Scientist: The target is a helix-turn-helix domain-containing protein from Eubacteriales: MQNKTEIMAQIVALLSQLIDNGAEPPKAMPPEHSAEPVEMLTIKECSEAVSGLSEHTVRQLVAQKKIPYIRTGQGKRGKILISKSALLDYMKGAA
The starting antibody, heavy-chain variable domain first, then light-chain: VH: QVQLKESGPGLVAPSQSLSITCTVSGFSLTDYNVHWVRQPPGKGLEWLGVIESKGDTYYNSALMSRLSINRDNSKSQVFLKLNSLQTDDTAIYYCARLDFDAEEADNYWGQGTLVTVSA VL: DIQMTQSPASLSASVGETVTITCRASENIMDFLAWYQHKQGKSPQLLVYNTDDLAEGVPSRFSGSGSGTQFSLKINSLQPEDFGSYYCQHNIYSPWTFGGGTKLEIK

In silico complex, binder last:
């Protein structure tokens, strides 16, 4: 059975493909290991999680590839999901 | 039972201000974004602006000096104001709840209200 | 602002034909593109969102495709009720600009 660390590494690898051309995917462990699943936020939830952050700004960050995201959903639905930790790390560096 | 309905003045003179009210029901304005769109006669759809659930507003760049969007959450109303009217501001004006990041796409439109700007 | 260039501006076709309408974005909009049908006297009706997802209740003869800056709406086996105007719209970030529209007339 795959452990949570391997599952997280797969999620992070997909996100890395969206961030940077030619960058290698991160290893299985994020820098700060989480014992729980990575919390993923919708664009609206990102704006709710950070005071002063609008949906417009989150969309700009996604479009400019400043934060990693994935699109989930099979078939006829998908939504943009952003790692909460990646969002917060970006916001610390941008401030 | 999501509904949106525009109410506007019908006829307005040039140089005056246009005010349109979008009254919503079946949802809270603090949970959803509301967009404004217009269509001048014989022309295409034009996006005017949005008020996001948190209250932030964004506008069409060509109109932003004359355009404002406000709301009264307790009355379930969103307001569009367009100043310094010109005859080419004649259009059908729509408010809409649009969200394409949800599990199902939000696509709720009002019926639209015609505003004619004429001397 | 992102400009959306839609073509053709008008199109005539017969019932049963297949037509394709195209939309070009001036910048990469990833898959953040919607298609609407708009008939005179009615509110706009969403057909497709996120490039290729059909909205609720839309017949499967409608399909969207594309990515980045190039997008298409395809209507297979045109029906009499398909006449009207069609618009693309990006929603990557505000302003959510529309294409210029395509007027589809059924012969």
């Amino acid at each position: 059975m795959q452990n949570k660390t391997e599952i997280m590494a797969q999620i992070v690898a997909l996100l890395s493909q969206l961030i940077d051309n030619g960058a290698e995917p991160p290893k299985a462990m994020p820098p700060e290991h989480s014992a729980e699943p990575v919390e993923m936020l919708t664009i609206k939830e990102c704006s709710e999680a950070v005071s002063g952050l609008s949906e417009h700004t989150v969309r700009q960050l996604v479009a400019q590839k400043k934060i990693p995201y994935i699109r989930t959903g099979q078939g006829k639905r998908g939504k943009i999901l952003i790692s909460k930790s990646a969002l917060l790390d970006y916001m610390k560096g941008a401030a | 039972q999501v509904q949106l309905k525009e109410s506007g003045p019908g006829l307005v003179a040039p140089s005056q201000s246009l005010s349109i009210t979008c009254t919503v029901s079946g949802f809270s304005l603090t949970d959803y974004n509301v967009h404004w769109v217009r269509q001048p006669p014989g022309k295409g759809l034009e996006w005017l602006g949005v008020i996001e659930s948190k209250g932030d507003t964004y506008y069409n760049s060509a109109l932003m000096s004359r355009l404002s969007i406000n709301r009264d959450n307790s009355k379930s109303q969103v307001f569009l104001k367009l100043n310094s009217l010109q005859t080419d501001d004649t259009a059908i004006y729509y408010c809409a709840r649009l969200d394409f990041d949800a599990e199902e796409a939000d696509n709720y439109w009002g019926q639209g209200t015609l505003v004619t700007v004429s001397a | 602002d992102i400009q959306m260039t839609q073509s053709p501006a008008s199109l005539s076709a017969s019932v049963g034909e297949t037509v394709t309408i195209t939309c070009r974005a001036s910048e990469n909009i990833m898959d953040f593109l919607a298609w609407y049908q708009h008939k005179q006297g009615k509110s706009p009706q969403l057909l497709v969102y996120n490039t290729d997802d059909l909205a609720e209740g839309v017949p499967s003869r409608f399909s969207g495709s594309g990515s980045g800056t190039q997008f298409s709406l395809k209507i297979n086996s045109l029906q009499p009720e398909d006449f009207g105007s069609y618009y693309c719209q990006h929603n990557i970030y505000s302003p959510w600009t529309f294409g210029g529209g395509t007027k589809l007339e059924i012969k």
Where does it sit?

Colleague: On two target helices, around Ile43 to Ser47 and Glu55 to Ala63, plus Tyr69 and a basic loop from Arg71 to Ile80. The heavy-chain covers Ser54, Glu55 and His56, while the light-chain lies over Val62, Ala63 and Tyr69. Both reach the basic loop. Numbers simply count along each chain. The structures are modelled, and "help" or "hurt" reflects computed predictions about the interface, not measured binding.

Scientist: The first round's edit is heavy-chain asparagine 33 to glutamate, in CDR-H1. Asn33 hydrogen-bonds to target Glu55. What happens?

Colleague: This edit is expected to hurt, so the template stays. The model places Glu33 without confidence. A likely reason is charge: an acid now faces the acidic Glu55.

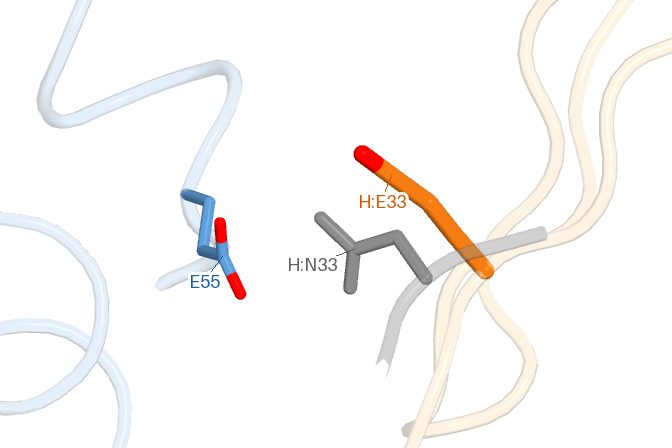
Heavy-chain asparagine 33 (gray) to glutamate (orange), with target Glu55 in blue. The close-ups each come from a single predicted structure, whose polar contacts are dashed; the discussion ignores those that don't recur across predictions.

Scientist: Next, heavy-chain tyrosine 58 to histidine, in CDR-H2. Tyr58 hydrogen-bonds to target Ser54 and packs against His56.

Colleague: Little change is expected, and the template is kept. His58 still packs against His56 but loses the bond to Ser54. Perhaps keeping an aromatic ring there matters more than that one bond.

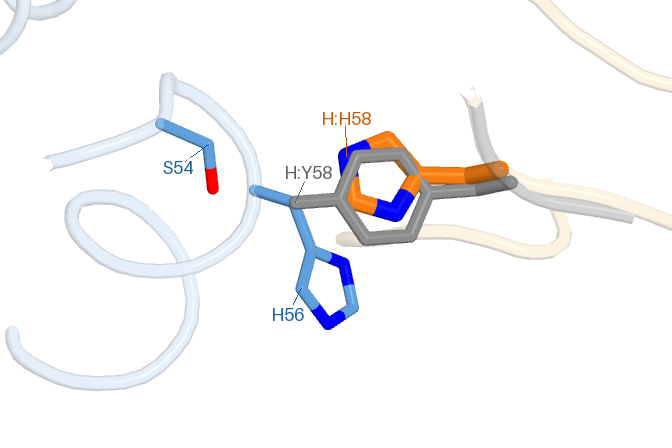
Heavy-chain tyrosine 58 to histidine, with target Ser54 and His56.

Scientist: What about light-chain phenylalanine 32 to tyrosine? Phe32 sits in CDR-L1 and packs on target Ile80.

Colleague: It is expected to hurt, and the template doesn't move. Tyr32 has no reliable placement, so the contacts leave the reason open. All the edit adds is a hydroxyl.

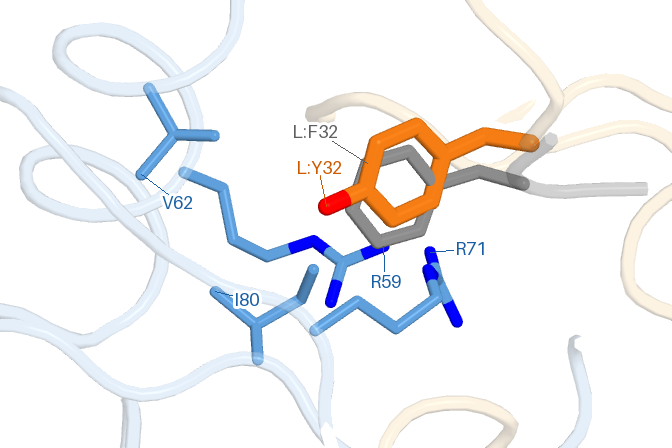
Light-chain phenylalanine 32 to tyrosine, with target Arg59, Val62, Arg71 and Ile80.

Scientist: The next round pairs heavy-chain lysine 54 to asparagine, in CDR-H2, with light-chain tyrosine 49 to glutamate, in the framework. The Lys54 side chain hydrogen-bonds to the backbone of target Ser47 and Leu53 and packs on Ser47. Tyr49 bonds to the backbone of Lys76.

Colleague: Together they are expected to hurt, and neither is carried forward. Both new residues are poorly defined in the model. Asparagine is shorter than lysine and may not reach those backbones, but the pair can't be split into separate blame.

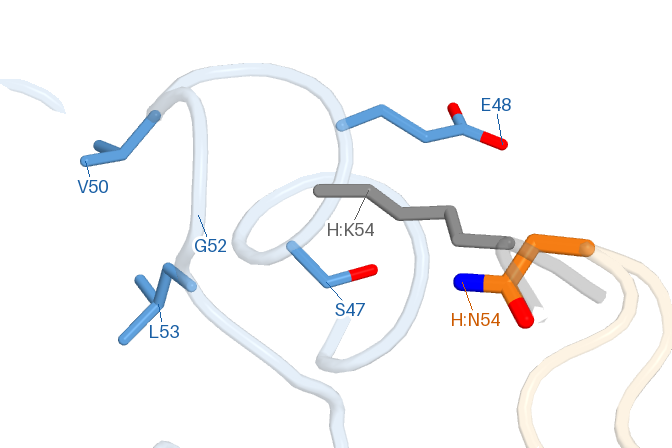
Heavy-chain lysine 54 to asparagine, with target Ser47, Glu48, Val50, Gly52 and Leu53.

Scientist: Now heavy-chain alanine 102 to glutamate, in CDR-H3. Ala102 has no steady contact with the target.

Colleague: That edit is expected to help, and it joins the template. Glu102 itself only grazes Thr42, Gly78 and Lys79. Nearby, heavy-chain Asp101 gains a backbone-to-backbone hydrogen bond with Ile80, heavy-chain Glu104 a salt bridge with Lys76, and light-chain Asp31 packing on Arg77. An extra negative charge probably suits this basic loop.

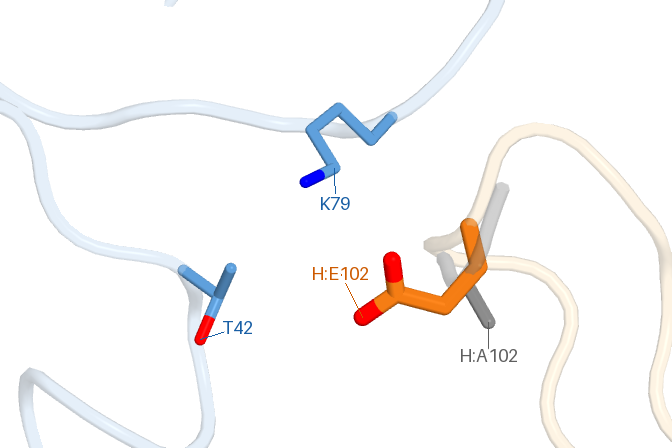
Heavy-chain alanine 102 to glutamate, with the old binder laid onto the new pose and target Thr42 and Lys79 drawn.

Scientist: Then heavy-chain glutamate 52 to aspartate, in CDR-H2. The Glu52 side chain bonds to the backbone of target Glu55 and His56 and packs on Glu55, despite the like charge there.

Colleague: Expected to hurt; the template keeps Glu52. Asp52 holds no steady contact, and the Asn33–Glu55 and Asp101–Ile80 bonds disappear too. New bonds from heavy-chain Glu103 to the Gln74 backbone and light-chain Asp53 to the Gly78 backbone don't make up for it. Aspartate has the same charge but is shorter, so reach is the likely problem.

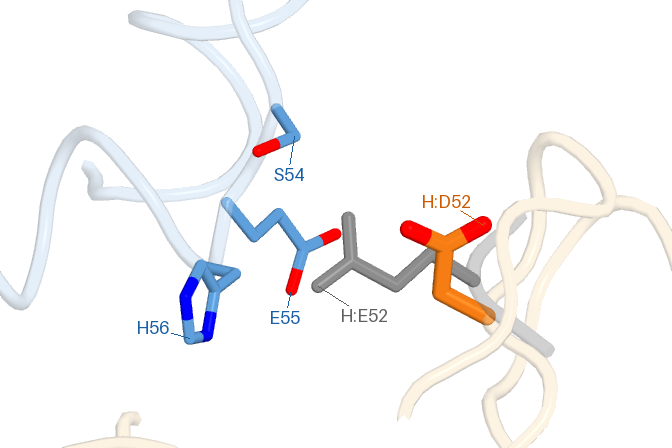
Heavy-chain glutamate 52 to aspartate, with target Ser54, Glu55 and His56.

Scientist: Two heavy-chain edits follow: asparagine 33 to aspartate and, in CDR-H3, glutamate 103 to aspartate. Asn33 bonds to target Glu55, and Glu103 now packs on Gly73.

Colleague: The pair is expected to hurt badly, and the template is unchanged. Neither aspartate is confidently placed. Asp33 would again set an acid against Glu55, which may contribute, though the round doesn't separate the two.

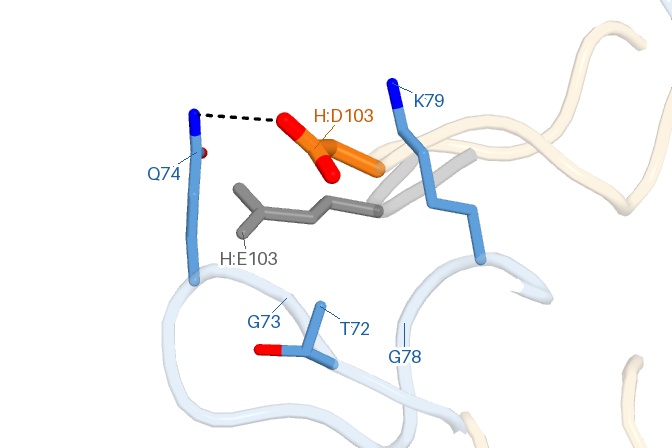
Heavy-chain glutamate 103 to aspartate, with target Thr72, Gly73, Gln74, Gly78 and Lys79.

Scientist: Next come heavy-chain aspartate 101 to tyrosine, in CDR-H3, and light-chain isoleucine 92 to valine, in CDR-L3. Asp101 forms a salt bridge with target Arg59, and packs on and backbone-bonds to Ile80. Ile92 packs on Ala63.

Colleague: A large loss is expected, so both are dropped. The model is unsure of both new residues. Tyrosine has no charge to pair with Arg59, a plausible cause, but valine's share is unknown.

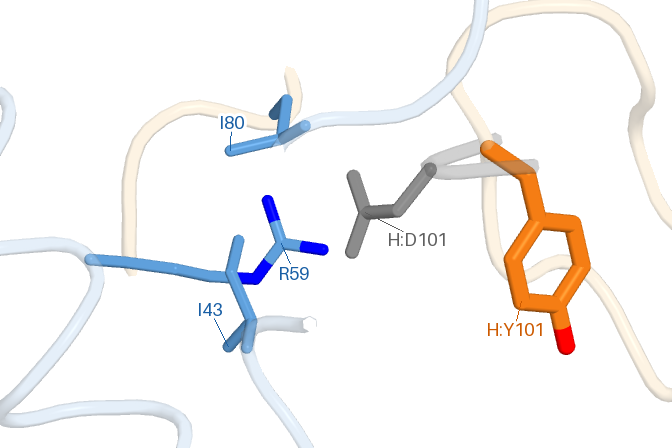
Heavy-chain aspartate 101 to tyrosine, the variant laid onto the earlier design's pose, with target Ile43, Arg59 and Ile80.

Scientist: This round has three edits: heavy-chain glutamate 103 to serine, light-chain methionine 30 to asparagine in CDR-L1, and light-chain isoleucine 92 to leucine. Glu103 packs on target Gly73, Met30 on Val62, Ala63 and Tyr69, and Ile92 on Ala63.

Colleague: As a set they are expected to help, and all three enter the template. Ser103 only skims Lys79, and Asn30 only skims Tyr69. Leu92 still packs on Ala63, and its backbone bonds to Arg59. Those contacts don't fully explain the gain, nor show which edit earns it.

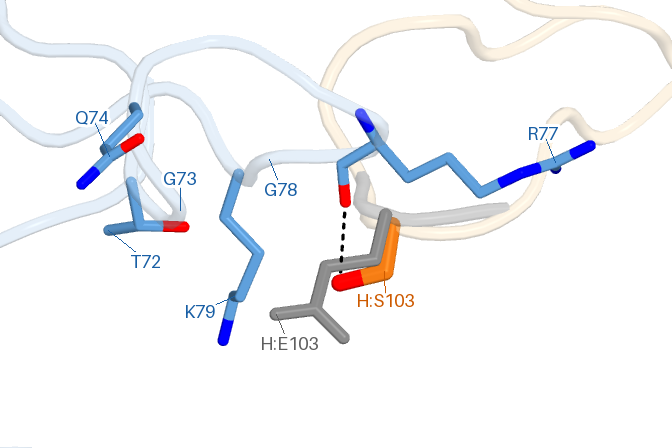
Heavy-chain glutamate 103 to serine, with target Thr72, Gly73, Gln74, Arg77, Gly78 and Lys79.

Scientist: And light-chain leucine 54 to phenylalanine, in CDR-L2? Leu54 makes no steady contact.

Colleague: Expected to hurt, so leucine remains in the template. Phe54 lightly meets Lys76, and light-chain Phe32 picks up packing on Val62. Nothing in those contacts accounts for the loss.

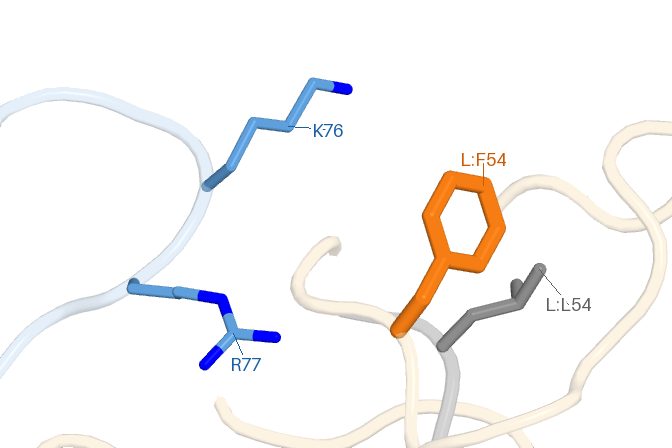
Light-chain leucine 54 to phenylalanine, with target Lys76 and Arg77.

Scientist: Another three: heavy-chain aspartate 101 to glycine, light-chain aspartate 31 to leucine in CDR-L1, and light-chain aspartate 53 to glutamate in CDR-L2. Asp101 holds target Arg59 and Ile80 as before. Asp31 packs on and salt-bridges Arg71. Asp53 packs on Lys76 and Arg77, and its side chain bonds to the Arg77 backbone.

Colleague: The combination is expected to hurt badly, and the template stands. None of the three gets a confident placement. Two edits remove acids that pair with arginines, which probably matters, though their shares can't be told apart.

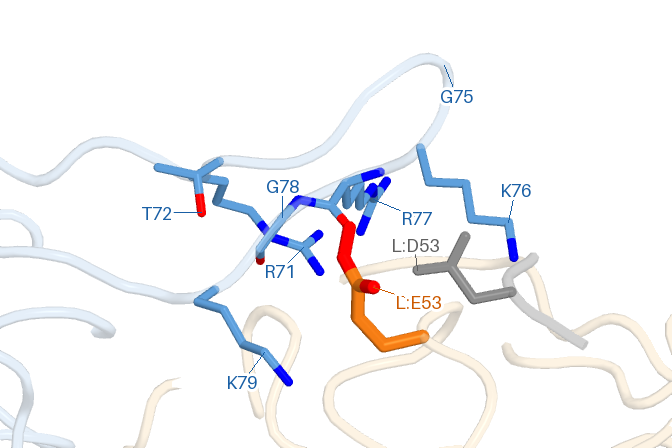
Light-chain aspartate 53 to glutamate, with target Arg71, Thr72, Gly75, Lys76, Arg77, Gly78 and Lys79.

Scientist: Next: heavy-chain phenylalanine 100 to glycine, in CDR-H3, with light-chain tyrosine 49 to valine and leucine 92 to arginine. Phe100 brushes target Arg71, and Tyr49 has no steady contact in this template. Leu92 packs on Ala63 and backbone-bonds to Arg59.

Colleague: Again a severe loss is expected, and nothing is carried forward. The new residues are all uncertain in the model. Arg92 brings a positive charge close to Arg59, a likely source of repulsion, but the other two edits may also count.

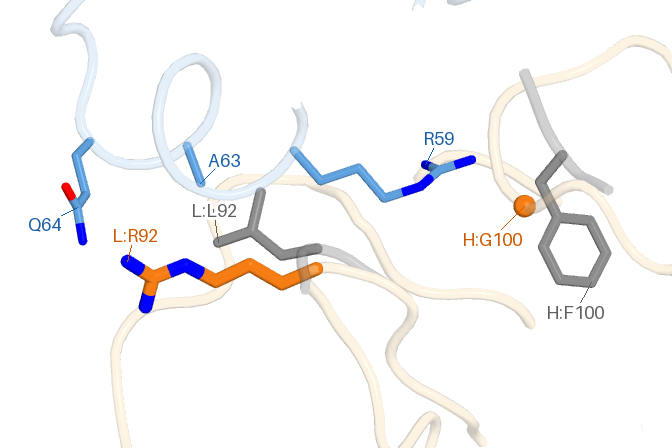
Light-chain leucine 92 to arginine and heavy-chain phenylalanine 100 to glycine, with target Arg59, Ala63 and Gln64.

Scientist: Then heavy-chain threonine 30 to isoleucine in CDR-H1, heavy-chain aspartate 101 to glutamate, and light-chain phenylalanine 32 to glutamine. Thr30 touches target Lys44 lightly, Asp101 keeps its Arg59 and Ile80 contacts, and Phe32 packs on Tyr69 and Ile80.

Colleague: These are expected to hurt badly together, leaving the template as it is. No new residue is placed with confidence. Glutamine gives up the aromatic ring facing Tyr69 and Ile80, a possible factor among three.

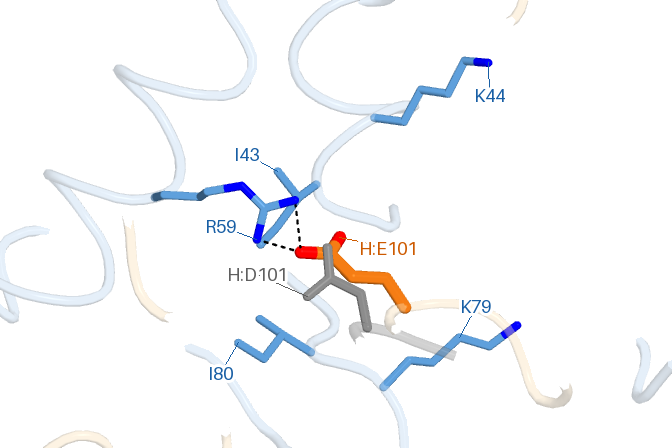
Heavy-chain aspartate 101 to glutamate, with target Ile43, Lys44, Arg59, Lys79 and Ile80.

Scientist: Now heavy-chain tyrosine 58 to phenylalanine with light-chain tyrosine 93 to arginine, in CDR-L3. Tyr58 bonds to target Ser54 and packs on His56; Tyr93 packs on Arg59, Gln60 and Ala63.

Colleague: Expected to hurt badly, so both tyrosines stay in the template. Phe58 packs on Ser54 and His56 without the hydrogen bond, while Arg93 keeps only Gln60. Placing arginine near Arg59 is probably unfavorable, though the round doesn't isolate it.

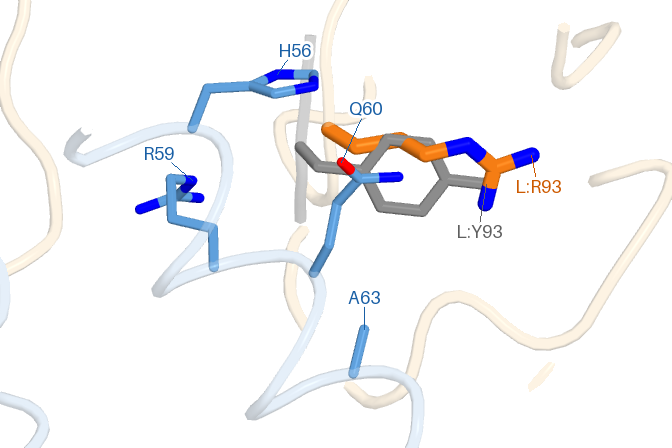
Light-chain tyrosine 93 to arginine, with target His56, Arg59, Gln60 and Ala63.

Scientist: Two aromatic swaps: heavy-chain phenylalanine 100 to tyrosine and light-chain phenylalanine 32 to tryptophan. Phe100 brushes target Arg71; Phe32 packs on Tyr69 and Ile80.

Colleague: The pair is expected to help, and both become part of the template. Tyr100 still just brushes Arg71. Trp32 packs on Ile43, Arg59, Val62, Tyr69 and Ile80, and hydrogen-bonds to Tyr69. Its larger aromatic surface is the likelier reason, though the edits aren't tested apart.

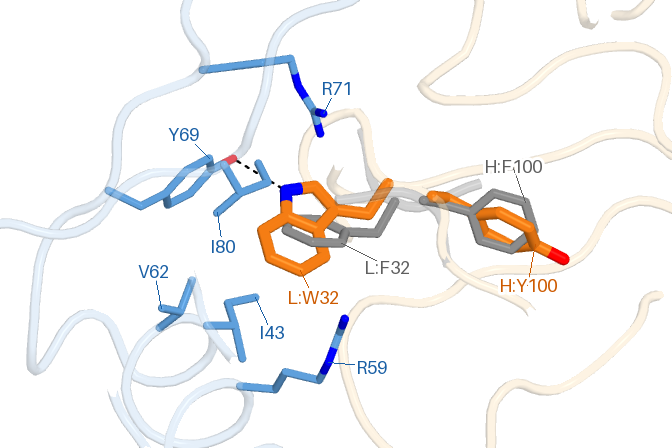
Light-chain phenylalanine 32 to tryptophan and heavy-chain phenylalanine 100 to tyrosine, with target Ile43, Arg59, Val62, Tyr69, Arg71 and Ile80.

Scientist: And heavy-chain glutamate 52 to tryptophan, with light-chain asparagine 91 to glycine and leucine 92 to arginine, both in CDR-L3? Glu52 bonds to the backbone of target Glu55 and His56, Asn91 backbone-bonds to Arg59, and Leu92 packs on Ala63.

Colleague: A heavy loss is expected, and the template is retained. All three replacements lack a dependable placement. Tryptophan can't supply glutamate's charged side chain, and Arg92 again approaches Arg59; either could contribute.

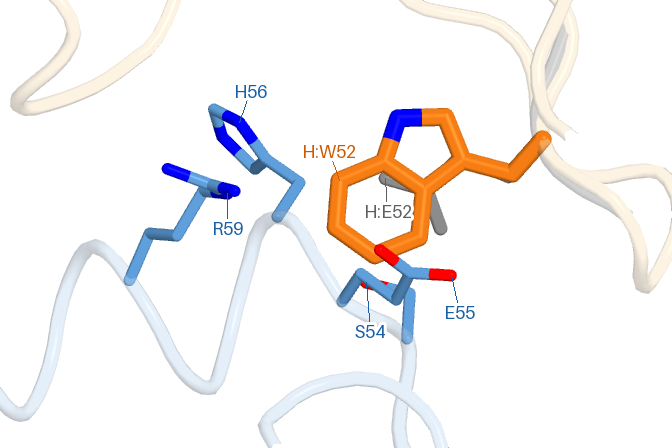
Heavy-chain glutamate 52 to tryptophan, the variant laid onto the earlier design's pose, with target Ser54, Glu55, His56 and Arg59.

Scientist: So which design is best overall?

Colleague: The template with heavy-chain Tyr100, Glu102 and Ser103 and light-chain Asn30, Trp32 and Leu92. It is predicted to be far better than the start. In its final model, Glu102 salt-bridges Lys79, the Ser103 side chain bonds to the Arg77 backbone, and Asn30 bonds to Tyr69. Heavy-chain, then light-chain: VH: QVQLKESGPGLVAPSQSLSITCTVSGFSLTDYNVHWVRQPPGKGLEWLGVIESKGDTYYNSALMSRLSINRDNSKSQVFLKLNSLQTDDTAIYYCARLDYDESEADNYWGQGTLVTVSA VL: DIQMTQSPASLSASVGETVTITCRASENINDWLAWYQHKQGKSPQLLVYNTDDLAEGVPSRFSGSGSGTQFSLKINSLQPEDFGSYYCQHNLYSPWTFGGGTKLEIK

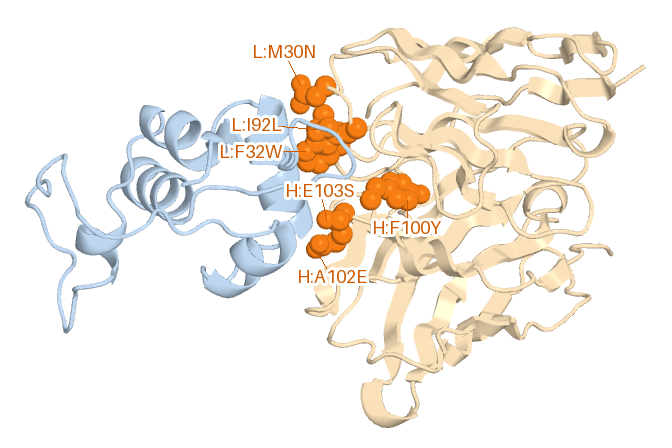
The whole final complex, target in pale blue and binder in pale orange, with side chains that differ from the start as orange spheres.

Scientist: What does this target want from a binder?

Colleague: The predictions favor acids facing its basic patches. Heavy-chain Glu102 has the clearest support, since it is tested alone. Heavy-chain Asp101 and light-chain Asp31 and Asp53 fit the same pattern, but their replacements are only tried in groups.

Around target Glu55, they favor a neutral Asn33 and a full-length Glu52 on the heavy-chain; Glu33 and Asp52 each hurt alone. Heavy-chain Lys54 looks worth keeping, with less certainty. Position 58 seems to accept histidine as well as tyrosine.

On the light-chain, position 32 favors a broad aromatic: tryptophan appears in a helpful pair, while tyrosine alone hurts. Leu92 suits Ala63, and Tyr93 packs there too. The things to avoid are new acids beside Glu55, probably arginine near Arg59, and phenylalanine at light-chain 54, though the contacts don't explain that last one.